User: The target is a bacterial BrnT family toxin.

Target sequence: MVYKGRQITFEEACSTFFDDYAVTIEDIGHYDEQRLLTTGMSKDFRLLTVVWVESNDTFRLITAFEPTKDQQRRYEYAKRNS

Starting nanobody, numbered sequentially along the chain: QVQLQESGGGLVQAGGSLRLSCAASGHTKSFRIMGWFRQAPGKEREFVGAIFISDGSPSYADSVKDRFTISRDNAKNTVYLEMNNLKPEDTAVYYCAAIKALERTGNSITVKIYWGQGTQVTVSS

Predicted complex (target, then binder):
Amino acid sequence: MVYKGRQITFEEACSTFFDDYAVTIEDIGHYDEQRLLTTGMSKDFRLLTVVWVESNDTFRLITAFEPTKDQQRRYEYAKRNS
Amino acid sequence: QVQLQESGGGLVQAGGSLRLSCAASGHTKSFRIMGWFRQAPGKEREFVGAIFISDGSPSYADSVKDRFTISRDNAKNTVYLEMNNLKPEDTAVYYCAAIKALERTGNSITVKIYWGQGTQVTVSS
């Protein structure tokens, strides 16, 4: 997966969870599982949205991509009001 | 079984230094990230820093960026947190964490986060 000319690695996607300002919401889609969307700053200093599912003592990273405008605004609002 | 054991915590005067160690045992070959979190009384656990196994690069929370250093000894599966110029607000229980990749299906990867028991760091003024 390429974002702004760079591939998004598994480790970079995971690094978004280390951002204290990361915002997680439920992905309102018609899935058989409850997917979550986390928008956060990566270790490479770019904002990413990561799709994941929590299951028992594990979780599954599905994909990562450039945040939508709404996701970016939600992140910036939460960071400003933290 | 994967186990993480922290050591090196203690009481130190403000401006002082401490070095925390986190020794990992068990099936550690698929670790992708190792790092440190901390939790002060009455607060949420927060990220401190991590090291990324694939390229050895570190990442730090802004509050500690110029004062803390993460390093790793690959031969011993041990991660260190060198804490310098400690401040009273650094007082917390410090937890080691490791992210292990379990399986891959297409672009999807199942992971597990392992946590240590924690080691107390107390910085007196």

Reply: All structures and changes in binding discussed here are computed predictions, not measurements.

User: The first candidate is S54Y, in the nanobody's CDR2. Ser54 makes hydrogen bonds to the target's Glu11, one involving backbone. What happens with tyrosine?

Reply: Predicted affinity is about the same, so the starting design remains the reference. Tyr54 only grazes Glu11 and the hydrogen bonds go, but the binder's Asp55 also no longer sits near that like charge. The loss and the relief may offset each other.

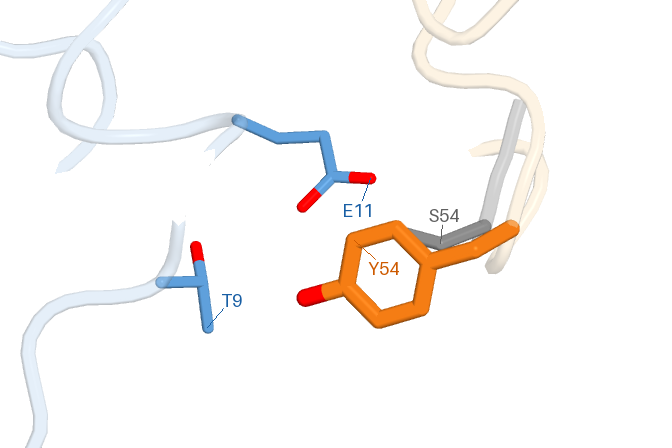
S54Y beside the target's Thr9 and Glu11, with the old side chain gray, the new one orange and target residues blue. Throughout, dashed lines are the polar contacts of just the one model drawn; a bond that most other predictions lack is treated as absent in the text.

User: What about S108T in CDR3, where the serine lies against the target's Arg60 and Ile62?

Reply: That candidate is a poorer predicted binder. Thr108 keeps the Arg60 contact but loses Ile62, and the binder's Ser54 loses its hydrogen bonds to Glu11. A branched side chain may fit awkwardly against this target strand.

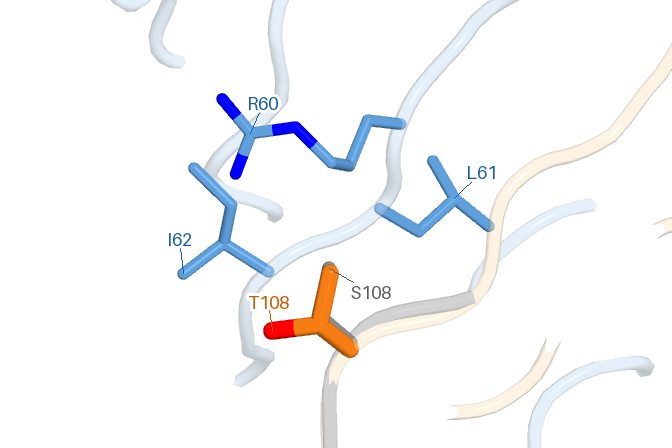
S108T with the target's Arg60, Leu61 and Ile62.

User: Val111 in CDR3 touches the target's Phe10 and Phe59 and forms a backbone hydrogen bond with Phe59. How does V111E fare?

Reply: Predicted affinity falls. No reliable pose emerges, so the new contacts are unknown, but burying a negative charge between two aromatic rings would probably be costly.

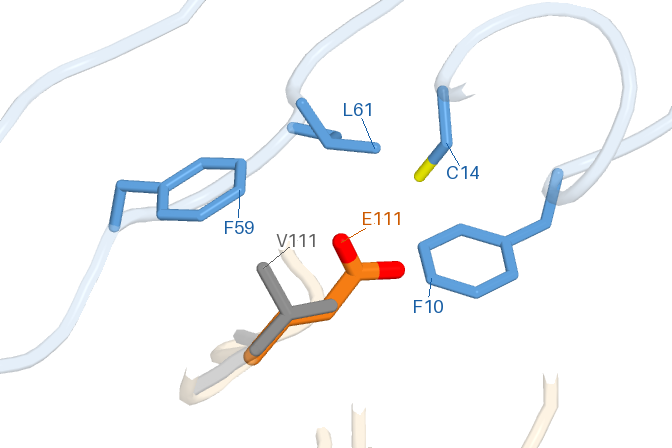
V111E overlaid on the reference pose, with the target's Phe10, Cys14, Phe59 and Leu61.

User: In CDR1, Ile33 rests on the target's Phe18. What does I33N do?

Reply: It makes a far poorer predicted binder, whose placement on the target is uncertain. Ile33 is one of several hydrophobic binder residues around Phe18, and a polar amide likely spoils that enclosure.

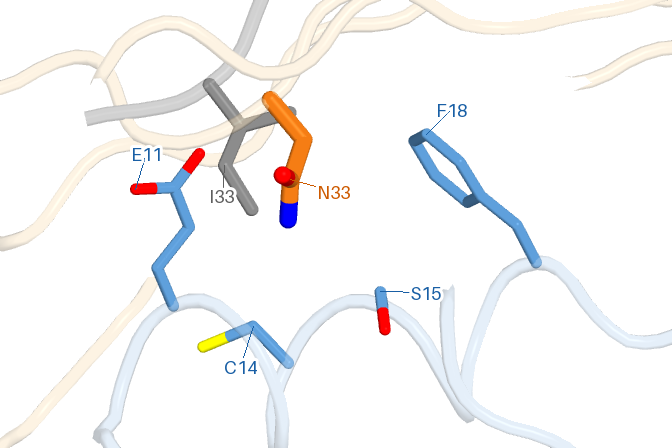
I33N with the target's Glu11, Cys14, Ser15 and Phe18.

User: Ser57 in CDR2 only brushes the target's Lys43. What comes of S57W?

Reply: Predicted affinity falls. Trp57 lies against the target's Ser15 and Lys43, while the binder's Ser54 loses its hydrogen bonds to Glu11. The large ring may gain its contacts by displacing the rest of the loop.

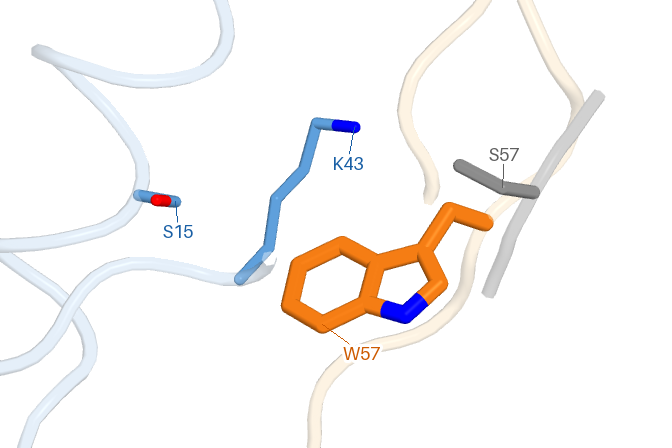
S57W with the target's Ser15 and Lys43.

User: And S57Y, replacing the same serine at the edge of Lys43?

Reply: Here predicted affinity falls sharply, and there is no dependable pose. Both aromatic replacements suggest that bulk is unwelcome here, though the contacts don't explain why tyrosine fares worse.

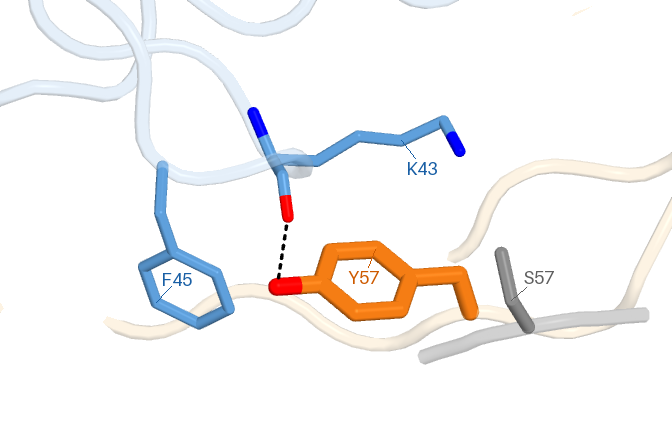
S57Y with the target's Lys43 and Phe45.

User: Take I99R and I113F together, both in CDR3. Ile99 contacts the target's Phe18, and Ile113 its Phe59.

Reply: This is a much poorer predicted binder, and the complex cannot be modelled with confidence. Arginine may bring charge into a hydrophobic patch, and phenylalanine may crowd Phe59, but their effects can't be separated.

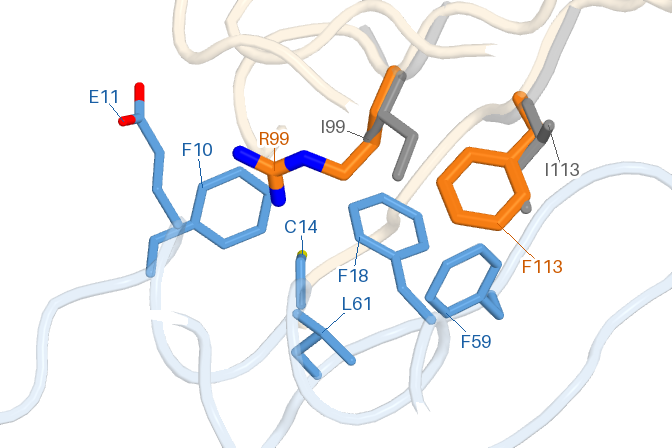
I99R and I113F overlaid on the reference pose, with the target's Phe10, Glu11, Cys14, Phe18, Phe59 and Leu61.

User: Arg32 in CDR1 touches the target's Phe10 and Glu11 and forms a salt bridge with Glu11. How about R32L?

Reply: Predicted affinity hardly moves, and the reference stays. Leu32 just skims Glu11 and Cys14, with no salt bridge. Some other contacts disappear too, but the binder's Phe47 gains a backbone hydrogen bond to the target's Asp20, and its Ile109 settles against Leu61. Those gains may compensate.

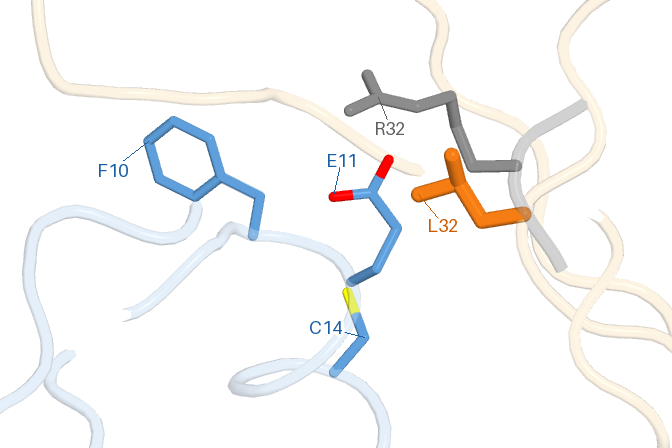
R32L with the target's Phe10, Glu11 and Cys14.

User: Another CDR3 pair is A101V with S108G. Ala101 has no consistent target contact, and Ser108 sits against the target's Arg60 and Ile62.

Reply: Predicted affinity rises, and this candidate becomes the reference, carrying both mutations forward. Val101 reaches the target's Phe10. Gly108 makes only light contact with Arg60, Leu61 and Ile62, while the binder's Asn107 gains a backbone hydrogen bond to Arg60 and its Lys112 loses contact with Thr58. Extra hydrophobic packing and a more flexible backbone could each help, so neither mutation gets sole credit.

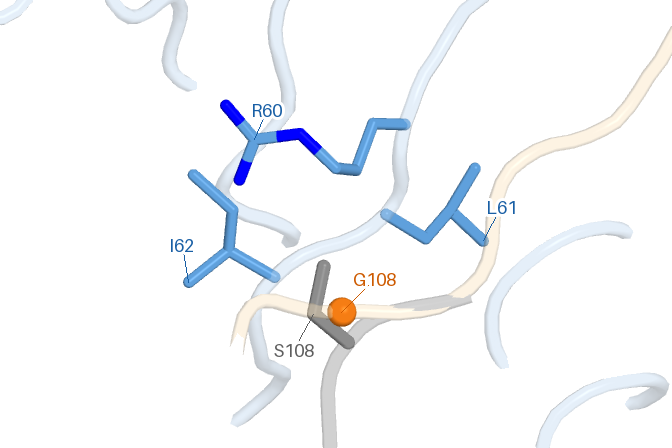
S108G with the target's Arg60, Leu61 and Ile62.

User: What does N107Y do, given Asn107's backbone hydrogen bond to the target's Arg60?

Reply: It leaves predicted affinity essentially level, so it isn't kept. Tyr107 makes the same bond, which plausibly needs no particular side chain, and the ring adds no packing.

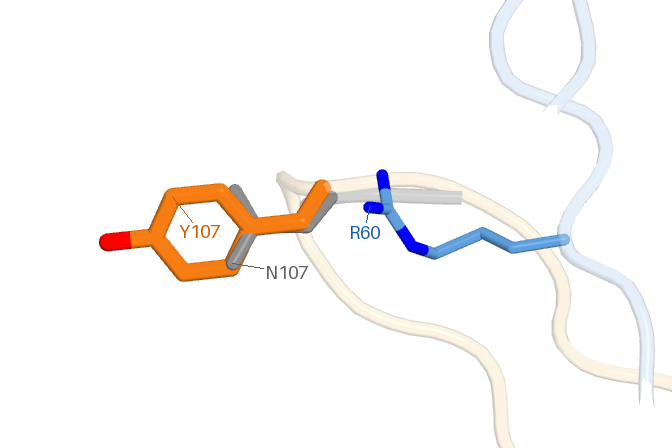
N107Y with the target's Arg60.

User: Consider V111H with K112R. Val111 touches the target's Phe10 and Phe59 and bonds to Phe59's backbone, while Lys112 contacts Asp57 through a salt bridge.

Reply: The pair gives a poorer predicted binder, and the pose shifts. His111 keeps the backbone bond and touches Phe59 and Leu61, but leaves Phe10. Arg112 lies against Asp57 and Thr58 without a salt bridge. The binder's Arg32 and Val101 also lose Phe10. A larger, more polar residue at 111 may push the binder off that ring, though the missing salt bridge could matter as well.

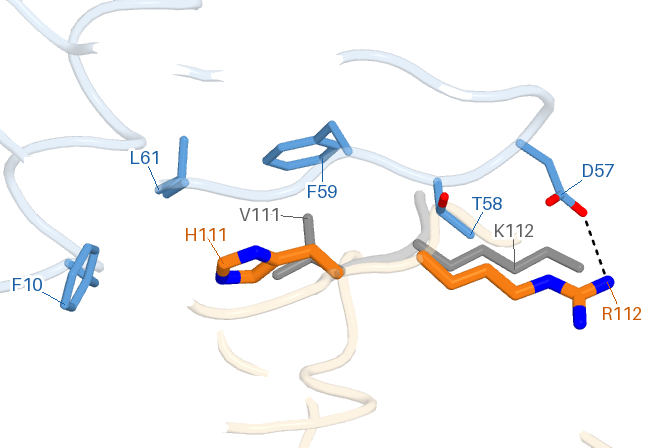
V111H and K112R with the target's Phe10, Asp57, Thr58, Phe59 and Leu61.

User: Phe52 in CDR2 contacts the target's Glu11, Ser15, Phe18 and Lys43. What is the effect of F52W?

Reply: Predicted affinity falls. Trp52 keeps all those partners and adds a hydrogen bond to Glu11's backbone, while the binder's Arg32 stops packing against Glu11. The contacts don't clearly explain the drop, though the larger ring may crowd a site that phenylalanine already fills.

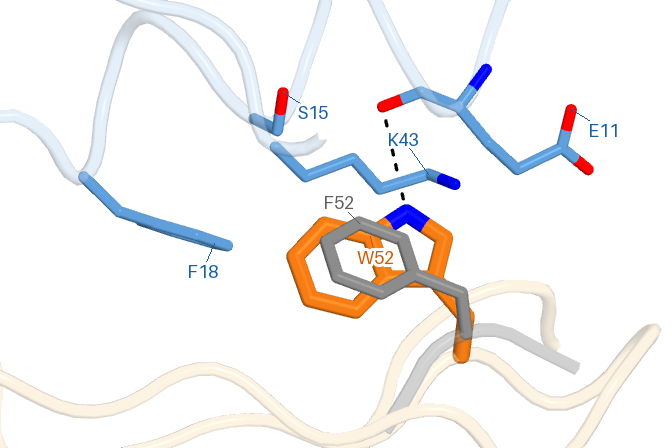
F52W with the target's Glu11, Ser15, Phe18 and Lys43.

User: Ser59 in CDR2 makes only glancing contact with the target's Lys43. How does S59Q compare?

Reply: It is a better predicted binder and takes over as the reference. Gln59 packs against the target's Phe18, and the binder's Glu46 is no longer close to the like charge of the target's Asp20. The longer side chain probably helps enclose Phe18, and reduced repulsion may contribute.

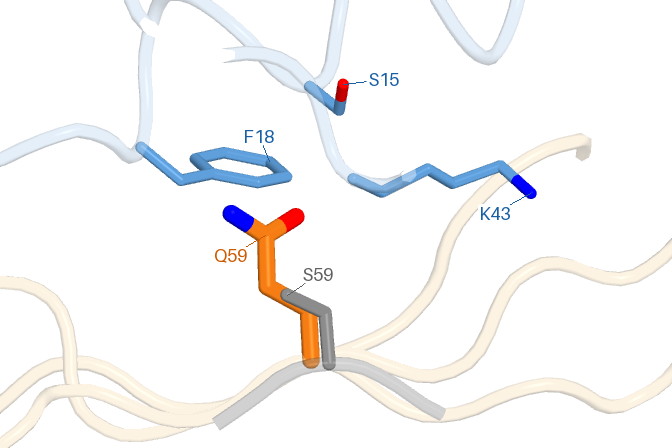
S59Q with the target's Ser15, Phe18 and Lys43.

User: With Gln59 in place, what does N107Y do? Asn107 still has its backbone hydrogen bond to the target's Arg60.

Reply: Predicted affinity is again about unchanged, and asparagine stays. The bond persists and the binder's Thr110 picks up contact with the target's Thr58, apparently too little to matter.

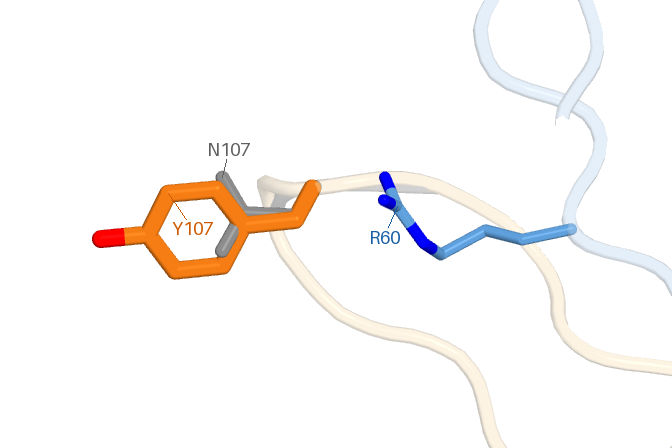
N107Y in the Gln59 background, with the target's Arg60.

User: And N107W, at that same link to the target's Arg60?

Reply: With tryptophan, predicted affinity falls. The backbone bond survives, so the contacts offer no explanation. The bigger ring may carry a cost that tyrosine avoids, with no new packing to repay it.

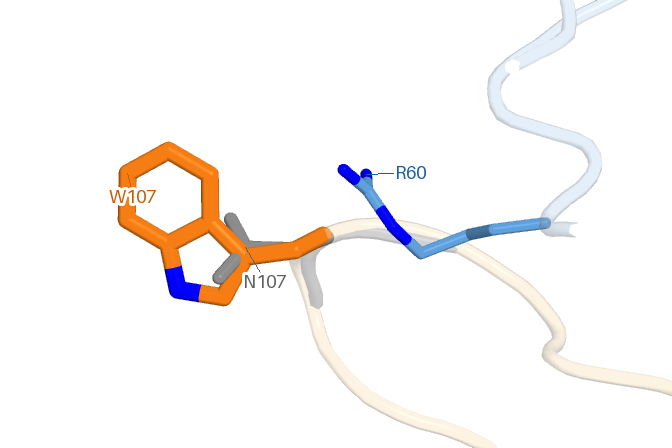
N107W with the target's Arg60.

User: What about V111A? The valine contacts the target's Phe10 and Phe59 and has the backbone hydrogen bond to Phe59.

Reply: Predicted affinity rises, making this the new reference. Ala111 retains both contacts and the bond. The binder's Ile99 now reaches Phe10 and Phe59, and its Ile33 reaches Glu11. A smaller nonpolar residue seems to let the surfaces close together, consistent with the poorer predictions for the larger, polar glutamate and for the histidine-containing pair.

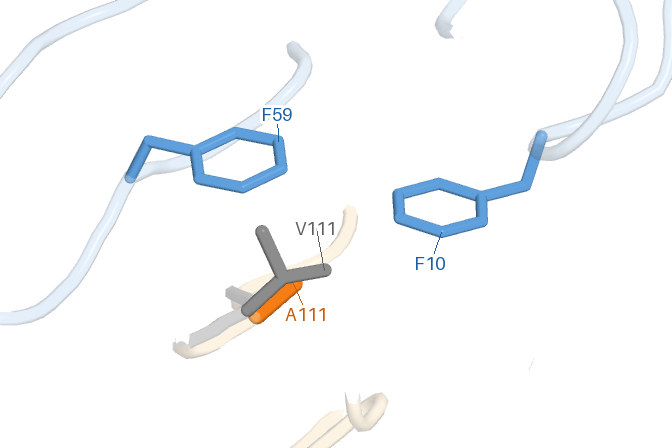
V111A with the target's Phe10 and Phe59.

User: Which design is best overall?

Reply: The one combining S59Q, A101V, S108G and V111A. It is a far better predicted binder than the start, with a confidently modelled interface.

Its sequence: QVQLQESGGGLVQAGGSLRLSCAASGHTKSFRIMGWFRQAPGKEREFVGAIFISDGSPQYADSVKDRFTISRDNAKNTVYLEMNNLKPEDTAVYYCAAIKVLERTGNGITAKIYWGQGTQVTVSS

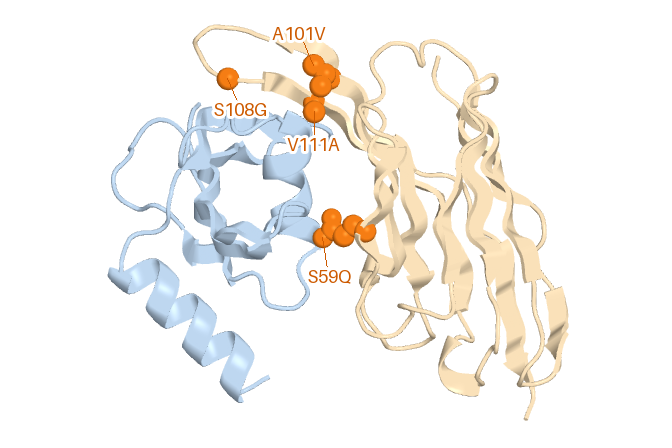
The whole final complex, with the target pale blue, the binder pale orange and side chains that differ from the start as orange spheres.

User: What does this target want from a binder?

Reply: The predictions favor close, mostly nonpolar packing around the target's exposed phenylalanines. Its helical Phe18 is enclosed by the binder's Ile33, Phe37, Phe47, Ala50, Phe52 and Gln59, with the glutamine also hydrogen bonding to the backbone of the target's Ser15. Its Phe10 and Phe59 are covered by the binder's Ile99, Val101, Ile109, Ala111 and Ile113, with a small side chain preferred at 111.

They also favor CDR3 running along the target's strand, with binder positions 107, 109 and 111 making backbone hydrogen bonds to Arg60, Leu61 and Phe59. Glycine at 108 suits this arrangement, at least alongside Val101. The binder's Asp55 and Lys112 form salt bridges with the target's Lys43 and Asp57, while the polar links from binder positions 32 and 54 to Glu11 each appear dispensable.

On the binder, the predictions argue against polar or charged residues at 33 and 111, aromatic bulk at 57, threonine at 108, tryptophan at 52 or 107, and the pairing of Arg99 with Phe113.